# Side-chain replacements in a nanobody against phosphoglycolate phosphatase

The nanobody covered a largely helical surface of phosphoglycolate phosphatase, together with an adjoining strand and loops. The site combined two acidic patches, a hydrophobic stretch and several exposed polar side chains.

Target sequence: MNAESIIFDMDGTLWDSSENVAASWSETIRSSGDPLLRNKTITGSDLRSVMGMTMVEIAAKLFPELTETRRIDILEKCGENEKNYLAANGGELYPQLEETLSALSKSHRLFIVSNCQNGYIEAFFEYYSLERYFTDYLCWGDTHKPKSETLKLIMQKNHCTSAVYVGDTQGDFDAASAAGIPFIHAAYGFGELTSPPAASAASVFELVKIFE

Starting nanobody sequence: QLQLQESGPGLVKPSETLSLTCTVSGGSVINYNYYWGWIRQPPGKGLEWIGHISYRGYPYYNPSLENRVTISVDTSKNQFSLKLSSVTAADTAVYYCARTRAFPYPPDPGRIDYRGQGTLVTVSS

Predicted structure:
Amino acid sequence: MNAESIIFDMDGTLWDSSENVAASWSETIRSSGDPLLRNKTITGSDLRSVMGMTMVEIAAKLFPELTETRRIDILEKCGENEKNYLAANGGELYPQLEETLSALSKSHRLFIVSNCQNGYIEAFFEYYSLERYFTDYLCWGDTHKPKSETLKLIMQKNHCTSAVYVGDTQGDFDAASAAGIPFIHAAYGFGELTSPPAASAASVFELVKIFE
Amino acid sequence: QLQLQESGPGLVKPSETLSLTCTVSGGSVINYNYYWGWIRQPPGKGLEWIGHISYRGYPYYNPSLENRVTISVDTSKNQFSLKLSSVTAADTAVYYCARTRAFPYPPDPGRIDYRGQGTLVTVSS
Repeated sequence: MNAESIIFDMDGTLWDSSENVAASWSETIRSSGDPLLRNKTITGSDLRSVMGMTMVEIAAKLFPELTETRRIDILEKCGENEKNYLAANGGELYPQLEETLSALSKSHRLFIVSNCQNGYIEAFFEYYSLERYFTDYLCWGDTHKPKSETLKLIMQKNHCTSAVYVGDTQGDFDAASAAGIPFIHAAYGFGELTSPPAASAASVFELVKIFE
Repeated sequence: QLQLQESGPGLVKPSETLSLTCTVSGGSVINYNYYWGWIRQPPGKGLEWIGHISYRGYPYYNPSLENRVTISVDTSKNQFSLKLSSVTAADTAVYYCARTRAFPYPPDPGRIDYRGQGTLVTVSS
């Protein structure tokens, strides 16, 4: 694969944060003191089941016992605590991630594009000190746009001459297709594809061979 | 305590650019939990959201205004600003700078937790 720029998704591509995010949300729920949430816990499975949904949809699915105003309030607190929790505790990096980023950065500019909220990528950088490998990053919290438009924006801003998106779900494939760039499937992540990617990686480190 | 203070000319000629600055004190613009934004209230009308910016400099604008609006942030001065080009009498309003929680999206008046006192800008020859 020959590209000047490599753009990565976060969850299911660089790391699995789902158990630590679930722990932080359950802590926030306990701290809220809301009687409707007294016995409520959020699991990593719960969070994986809502990946790709909007925050409003997630709120309705995970907190059906609350009014919309109270759902927004609890999600805001969950999002704030999550960022602090991940900055302090991290998640689960896929094996050889830093080695892979180091190797790829010698010949490619590296970027992150994610559907996450502001502060999520910064928490990852804070815990692992990996920001030095990346030229730029954008998330949904920055742009308020679909991932395909965020991909176009980061490429335009950085004058990317050619780019490839690396992600793990069909939604990531669709976003890359709509942005007009090839997709490499992180098969080690969460999702399955129904569309053919340009290549598939069984581990993060296989990306080094793919981009030779 | 966090304070937001608008500054800029109160009178702007038609077809020119409206320019306002918000100075933040008692807190930092460098905070990923918040957006820094502008709202306005034309005479006799409700509040209209103009847009906001993260401290990293990525703005999001009301679609009805996006062709004329620039919002920017200067983290070294702890300020953010509004420029609205090609103004008409319809842009006469009280302009407020505001801090908005980054979650959940999109921002609305119910998500603003701090707002300036407002500054009247009149578009007139």

All structures and effects on binding described here came from computation, not from experiment. Residues were numbered sequentially along each chain, not by an antibody scheme. Each candidate carried one replacement and was compared with the parent sequence, meaning the best design up to that point.

## CDR2 and the target's aspartates

Replacing binder Arg56 with Asn, in CDR2, greatly reduced predicted binding. The arginine had formed salt bridges with target Asp136 and Asp142, and had rested against target Tyr137 while hydrogen bonding to its backbone. Asparagine is shorter and neutral, so it probably could not span this acidic patch. The candidate could not be placed reliably on the target, leaving its contacts unknown.

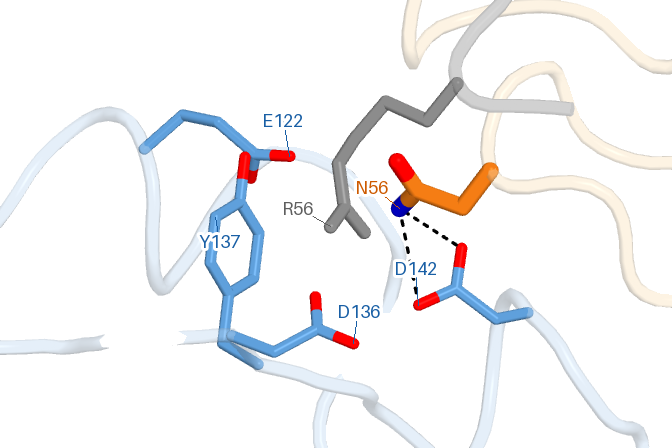
Binder Arg56 (gray) to Asn (orange), with target Glu122, Asp136, Tyr137 and Asp142 in blue. Only one of the repeated predictions is pictured each time, with dashes for its possible hydrogen bonds; the text goes by what most predictions agree on, which may be fewer bonds.

The Arg56 to Leu candidate was predicted to bind far worse. Its position on the target was uncertain. Leucine can mimic the hydrocarbon stem of arginine, but it offers neither a charge for the aspartates nor a side-chain hydrogen bond for the target backbone.

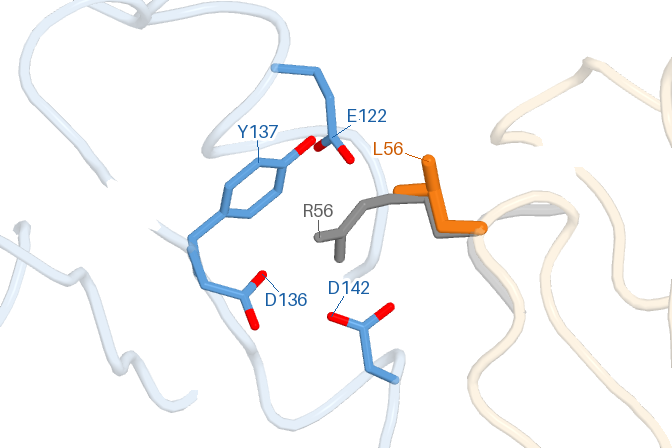
Arg56 to Leu, overlaid on the parent's pose, with target Glu122, Asp136, Tyr137 and Asp142.

With Arg56 to Gln, the nanobody was much less likely to bind, by the model. No dependable binding geometry emerged. Glutamine reaches farther than asparagine and can donate hydrogen bonds, so the result suggested that a neutral polar group could not stand in for the salt bridges.

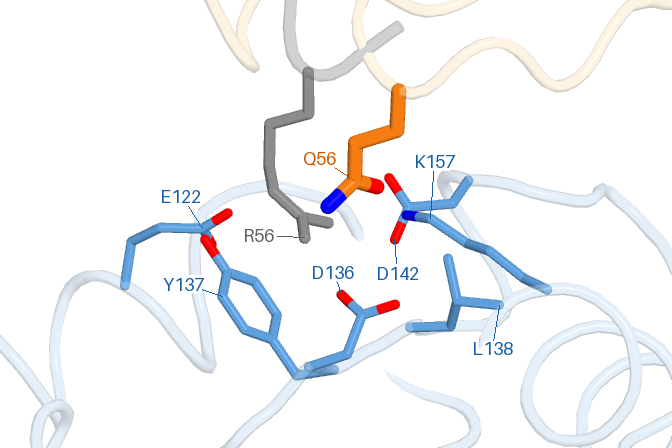
Arg56 to Gln, with target residues including Asp136, Tyr137, Leu138, Asp142 and Lys157.

Changing Arg56 to Thr sharply reduced predicted binding. The complex was again poorly defined. Short, branched and uncharged, threonine presumably lacked both the reach and the attraction that had tied arginine to the aspartates. The starting design remained the parent sequence.

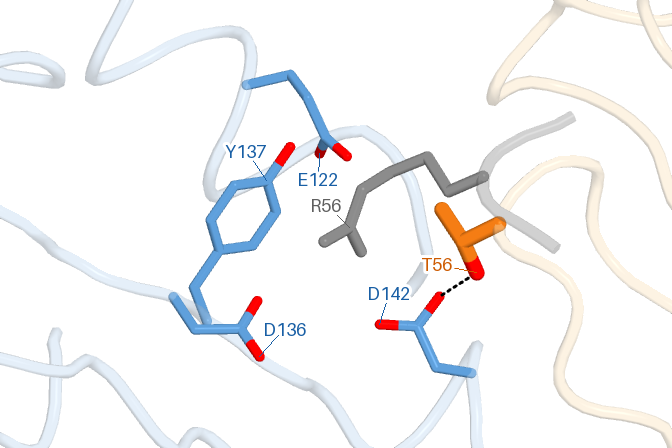
Arg56 to Thr, with target Glu122, Asp136, Tyr137 and Asp142.

## Around target His144 and Glu76

Predicted binding was essentially unchanged by Tyr60 to Asn in CDR2. The tyrosine had lain against target His144, and asparagine kept that contact while adding a hydrogen bond to it. Binder Tyr35 also gained a hydrogen bond to His144, whereas binder His52 lost one. The bonds around this histidine seemed to rearrange without net benefit, and the replacement was not kept.

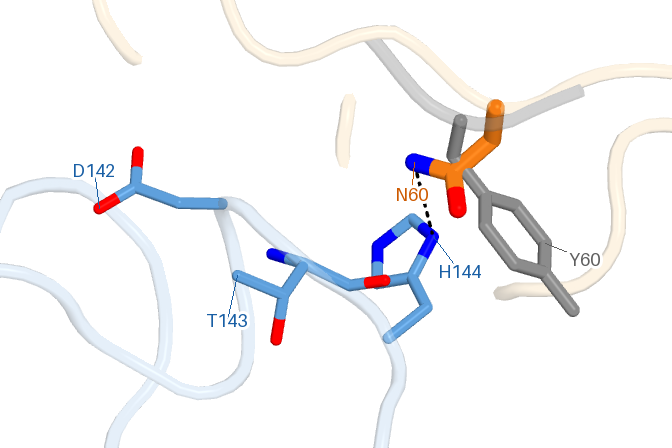
Tyr60 to Asn, with target Asp142, Thr143 and His144.

In CDR3, Arg111 to Glu gave a candidate predicted to bind far worse. The arginine had made a salt bridge with target Glu76, and the candidate had no trustworthy placement. Reversing the charge probably turned an attraction into a repulsion between carboxylates. Arg111 was retained.

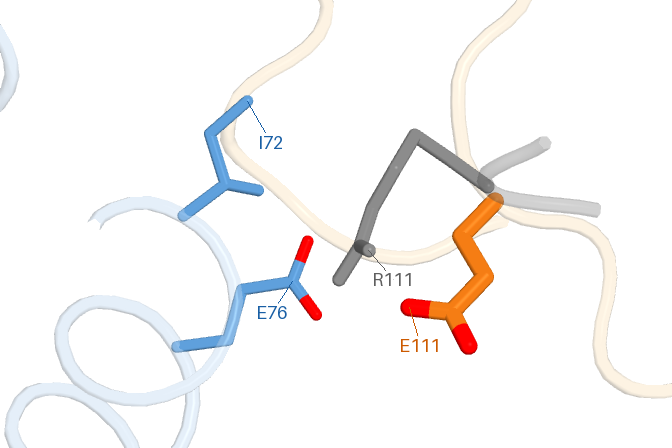
Arg111 to Glu, with target Ile72 and Glu76.

## CDR1 and CDR2 near target Glu122

The replacement of Tyr32 with Ser, in CDR1, greatly improved predicted binding. The tyrosine had pressed against target Lys83, Asn118, Gly119 and Glu122. Serine stayed in contact with Asn118 and formed a hydrogen bond to Lys83. Elsewhere, binder Arg56 gained a salt bridge with target Glu122 and close contact with Asp142. Binder Tyr105 met target Val56, while binder Phe103 lost its contact with target Glu76.

One interpretation was that the bulky ring had crowded this polar patch, and that a small hydroxyl side chain let the neighboring loops settle and gave Arg56 access to Glu122. This candidate became the parent sequence.

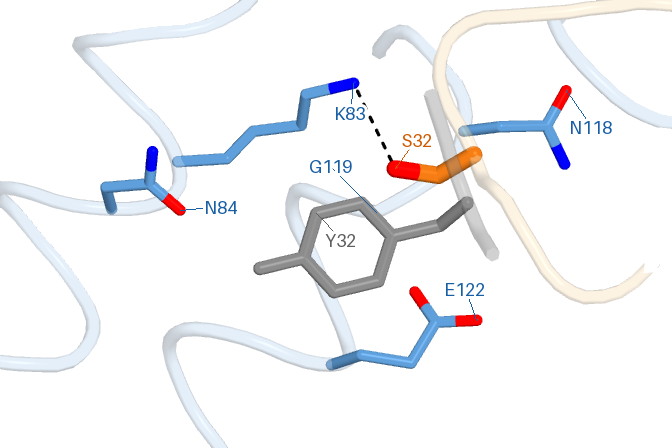
Tyr32 to Ser, with target Lys83, Asn84, Asn118, Gly119 and Glu122.

On that background, Arg56 to Phe made binding much less likely, by the model. In the parent, the arginine bridged target Glu122 and Asp142 and still bonded to the backbone of Tyr137. The candidate's contacts could not be established, but an aromatic ring supplies neither the charge nor the hydrogen bond donors. Bulk alone appeared insufficient, and Arg56 stayed.

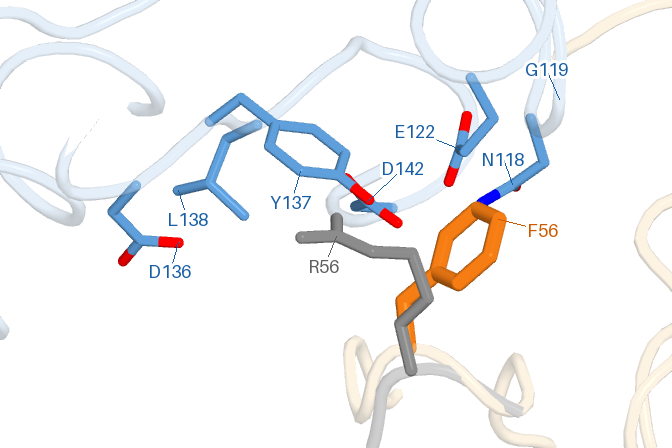
Arg56 to Phe, overlaid on the parent's pose, with target residues including Glu122, Asp136, Tyr137 and Asp142.

## CDR3 and the hydrophobic surface

The Tyr105 to Ile candidate was predicted to bind about as well as the parent sequence. Tyrosine had nestled against target Met55, Val56 and Ile72, whereas isoleucine only grazed Val56, Ile72 and Trp140. The contacts did not explain why this looser fit carried no evident cost. The replacement was not carried forward.

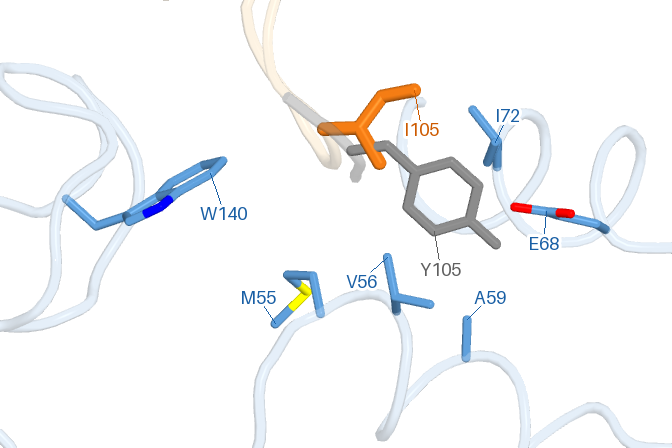
Tyr105 to Ile, with target residues including Met55, Val56, Ile72 and Trp140.

Changing Pro106 to Trp left predicted binding much the same. Both residues leaned on target Trp140, and in the candidate binder Ser32 gained a backbone hydrogen bond with target Lys83. The much larger side chain found no additional partner, which may be why it brought no advantage. Pro106 was retained.

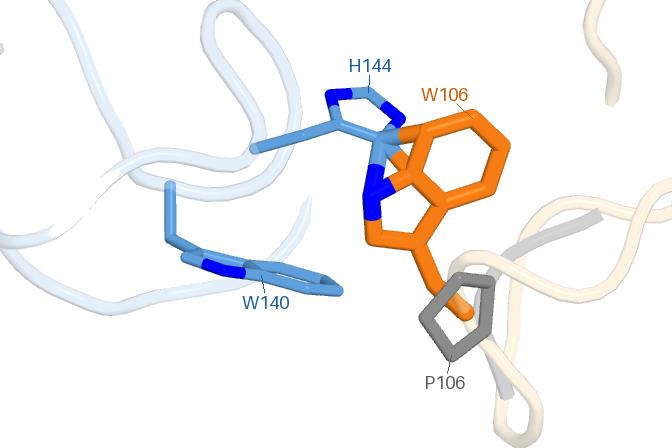
Pro106 to Trp, with target Trp140 and His144.

## CDR2 from target Asn118 to His144

With Ser54 to Asn, the nanobody was predicted to bind better. Serine had only brushed target Asn118 and Asp142, whereas asparagine hydrogen bonded to both. Its longer side chain ends in an amide that can both donate and accept hydrogen bonds, which plausibly suited the gap between them. The adjacent binder Tyr55 also gained contact with target Asn118 and a hydrogen bond to the backbone of Gly119. The parent sequence now carried Ser32 and Asn54.

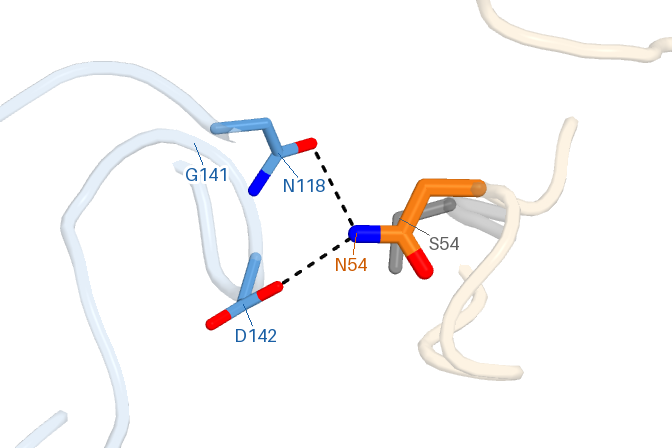
Ser54 to Asn, with target Asn118, Gly141 and Asp142.

Tyr60 to Lys had no appreciable effect on predicted binding. Lysine gave up the tyrosine's contact with target His144 and found no lasting partner, while binder Asn33 gained a hydrogen bond to target Glu80. Together with the asparagine candidate at this position, this suggested that the ring was dispensable. The parent sequence was kept.

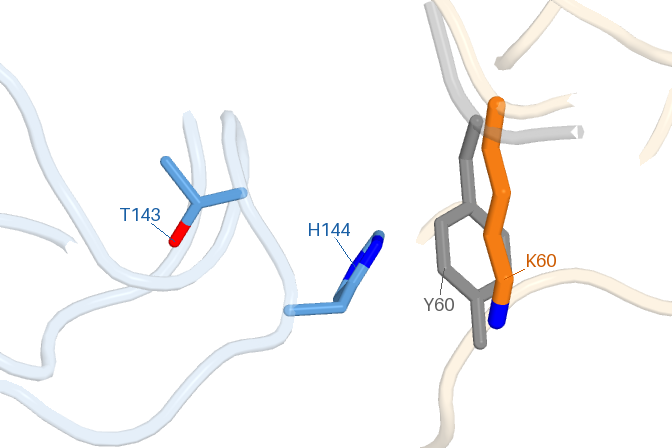
Tyr60 to Lys, with target Thr143 and His144.

By the model, His52 to Gln left the nanobody about equally likely to bind. In this parent, binder His52 made only glancing contact with target His144, and glutamine did the same. Exchanging one marginal polar contact for another apparently mattered little, and His52 remained.

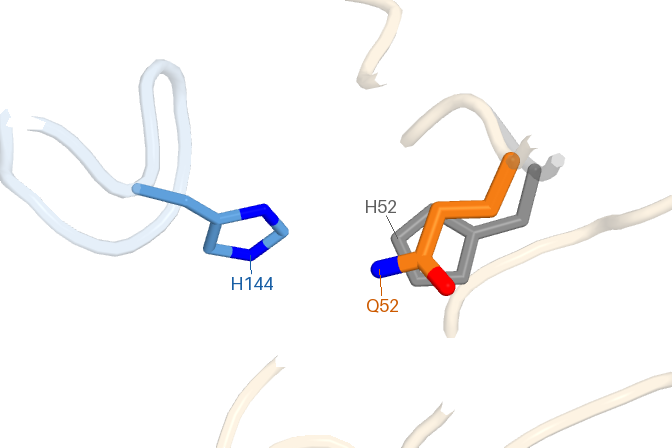
His52 to Gln, with target His144.

## CDR3 and CDR1 along the helix from Leu75 to Lys83

Predicted binding held steady when binder Phe103 was changed to Met. The ring had fitted against target Met55, Leu75, Gly79 and Gln117, while methionine lay against Glu76 instead. A flexible nonpolar side chain may have been an adequate substitute, although the contacts alone did not account for the tolerance. Phe103 was retained.

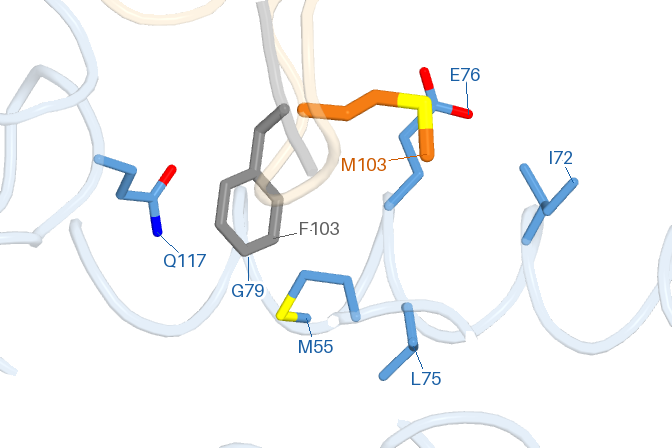
Phe103 to Met, with target Met55, Ile72, Leu75, Glu76, Gly79 and Gln117.

The Ser32 to Thr candidate was predicted to bind comparably to the parent sequence. Threonine preserved the hydrogen bond to target Lys83 and the contact with Asn118, adding a backbone hydrogen bond with Lys83 and contact with Gly119. Binder Tyr55, however, lost its hydrogen bond to the Gly119 backbone. These changes may have offset one another, and Ser32 was kept.

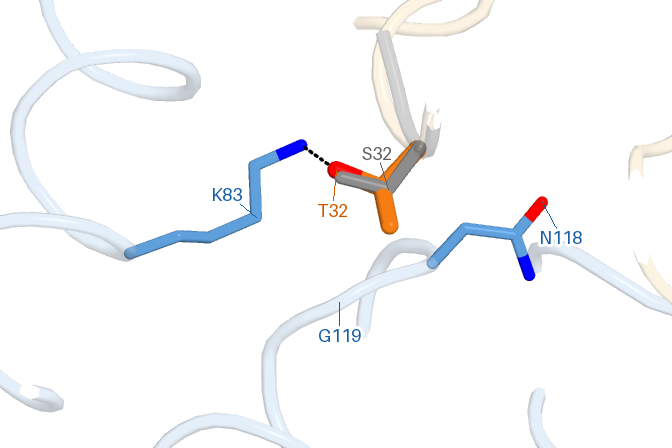
Ser32 to Thr, with target Lys83, Asn118 and Gly119.

## The interface as a whole

The highest-ranked design combined Tyr32 to Ser with Ser54 to Asn. It was predicted to bind far better than the starting nanobody, and its interface was modelled with confidence.

Final nanobody sequence: QLQLQESGPGLVKPSETLSLTCTVSGGSVINSNYYWGWIRQPPGKGLEWIGHINYRGYPYYNPSLENRVTISVDTSKNQFSLKLSSVTAADTAVYYCARTRAFPYPPDPGRIDYRGQGTLVTVSS

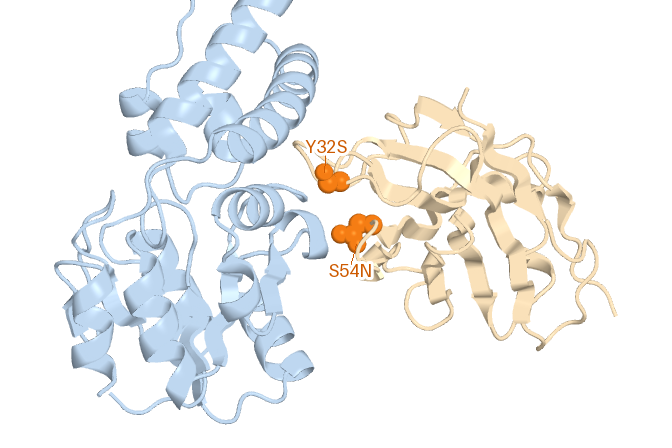
The final complex, with the target in pale blue, the binder in pale orange and the side chains of binder Ser32 and Asn54 as orange spheres.

The predictions favored arginines facing both acidic patches. Binder Arg56 engaged target Glu122, Asp142 and the Tyr137 backbone, and binder Arg111 paired with target Glu76. Binder Arg101 also formed salt bridges with target Glu76 and Glu80, and binder Tyr35, Tyr55 and Tyr58 added packing and hydrogen bonds, although none of these was varied.

Near target Asn118, the predictions favored polar side chains of suitable size: a small serine or threonine at binder position 32, and an asparagine at position 54 that also reached target Asp142. Binder positions 52, 60, 103, 105 and 106 tolerated the replacements tried but gained nothing from them. The choices to avoid, by the model, were an uncharged residue at position 56, an acidic one at position 111 and a bulky tyrosine at position 32.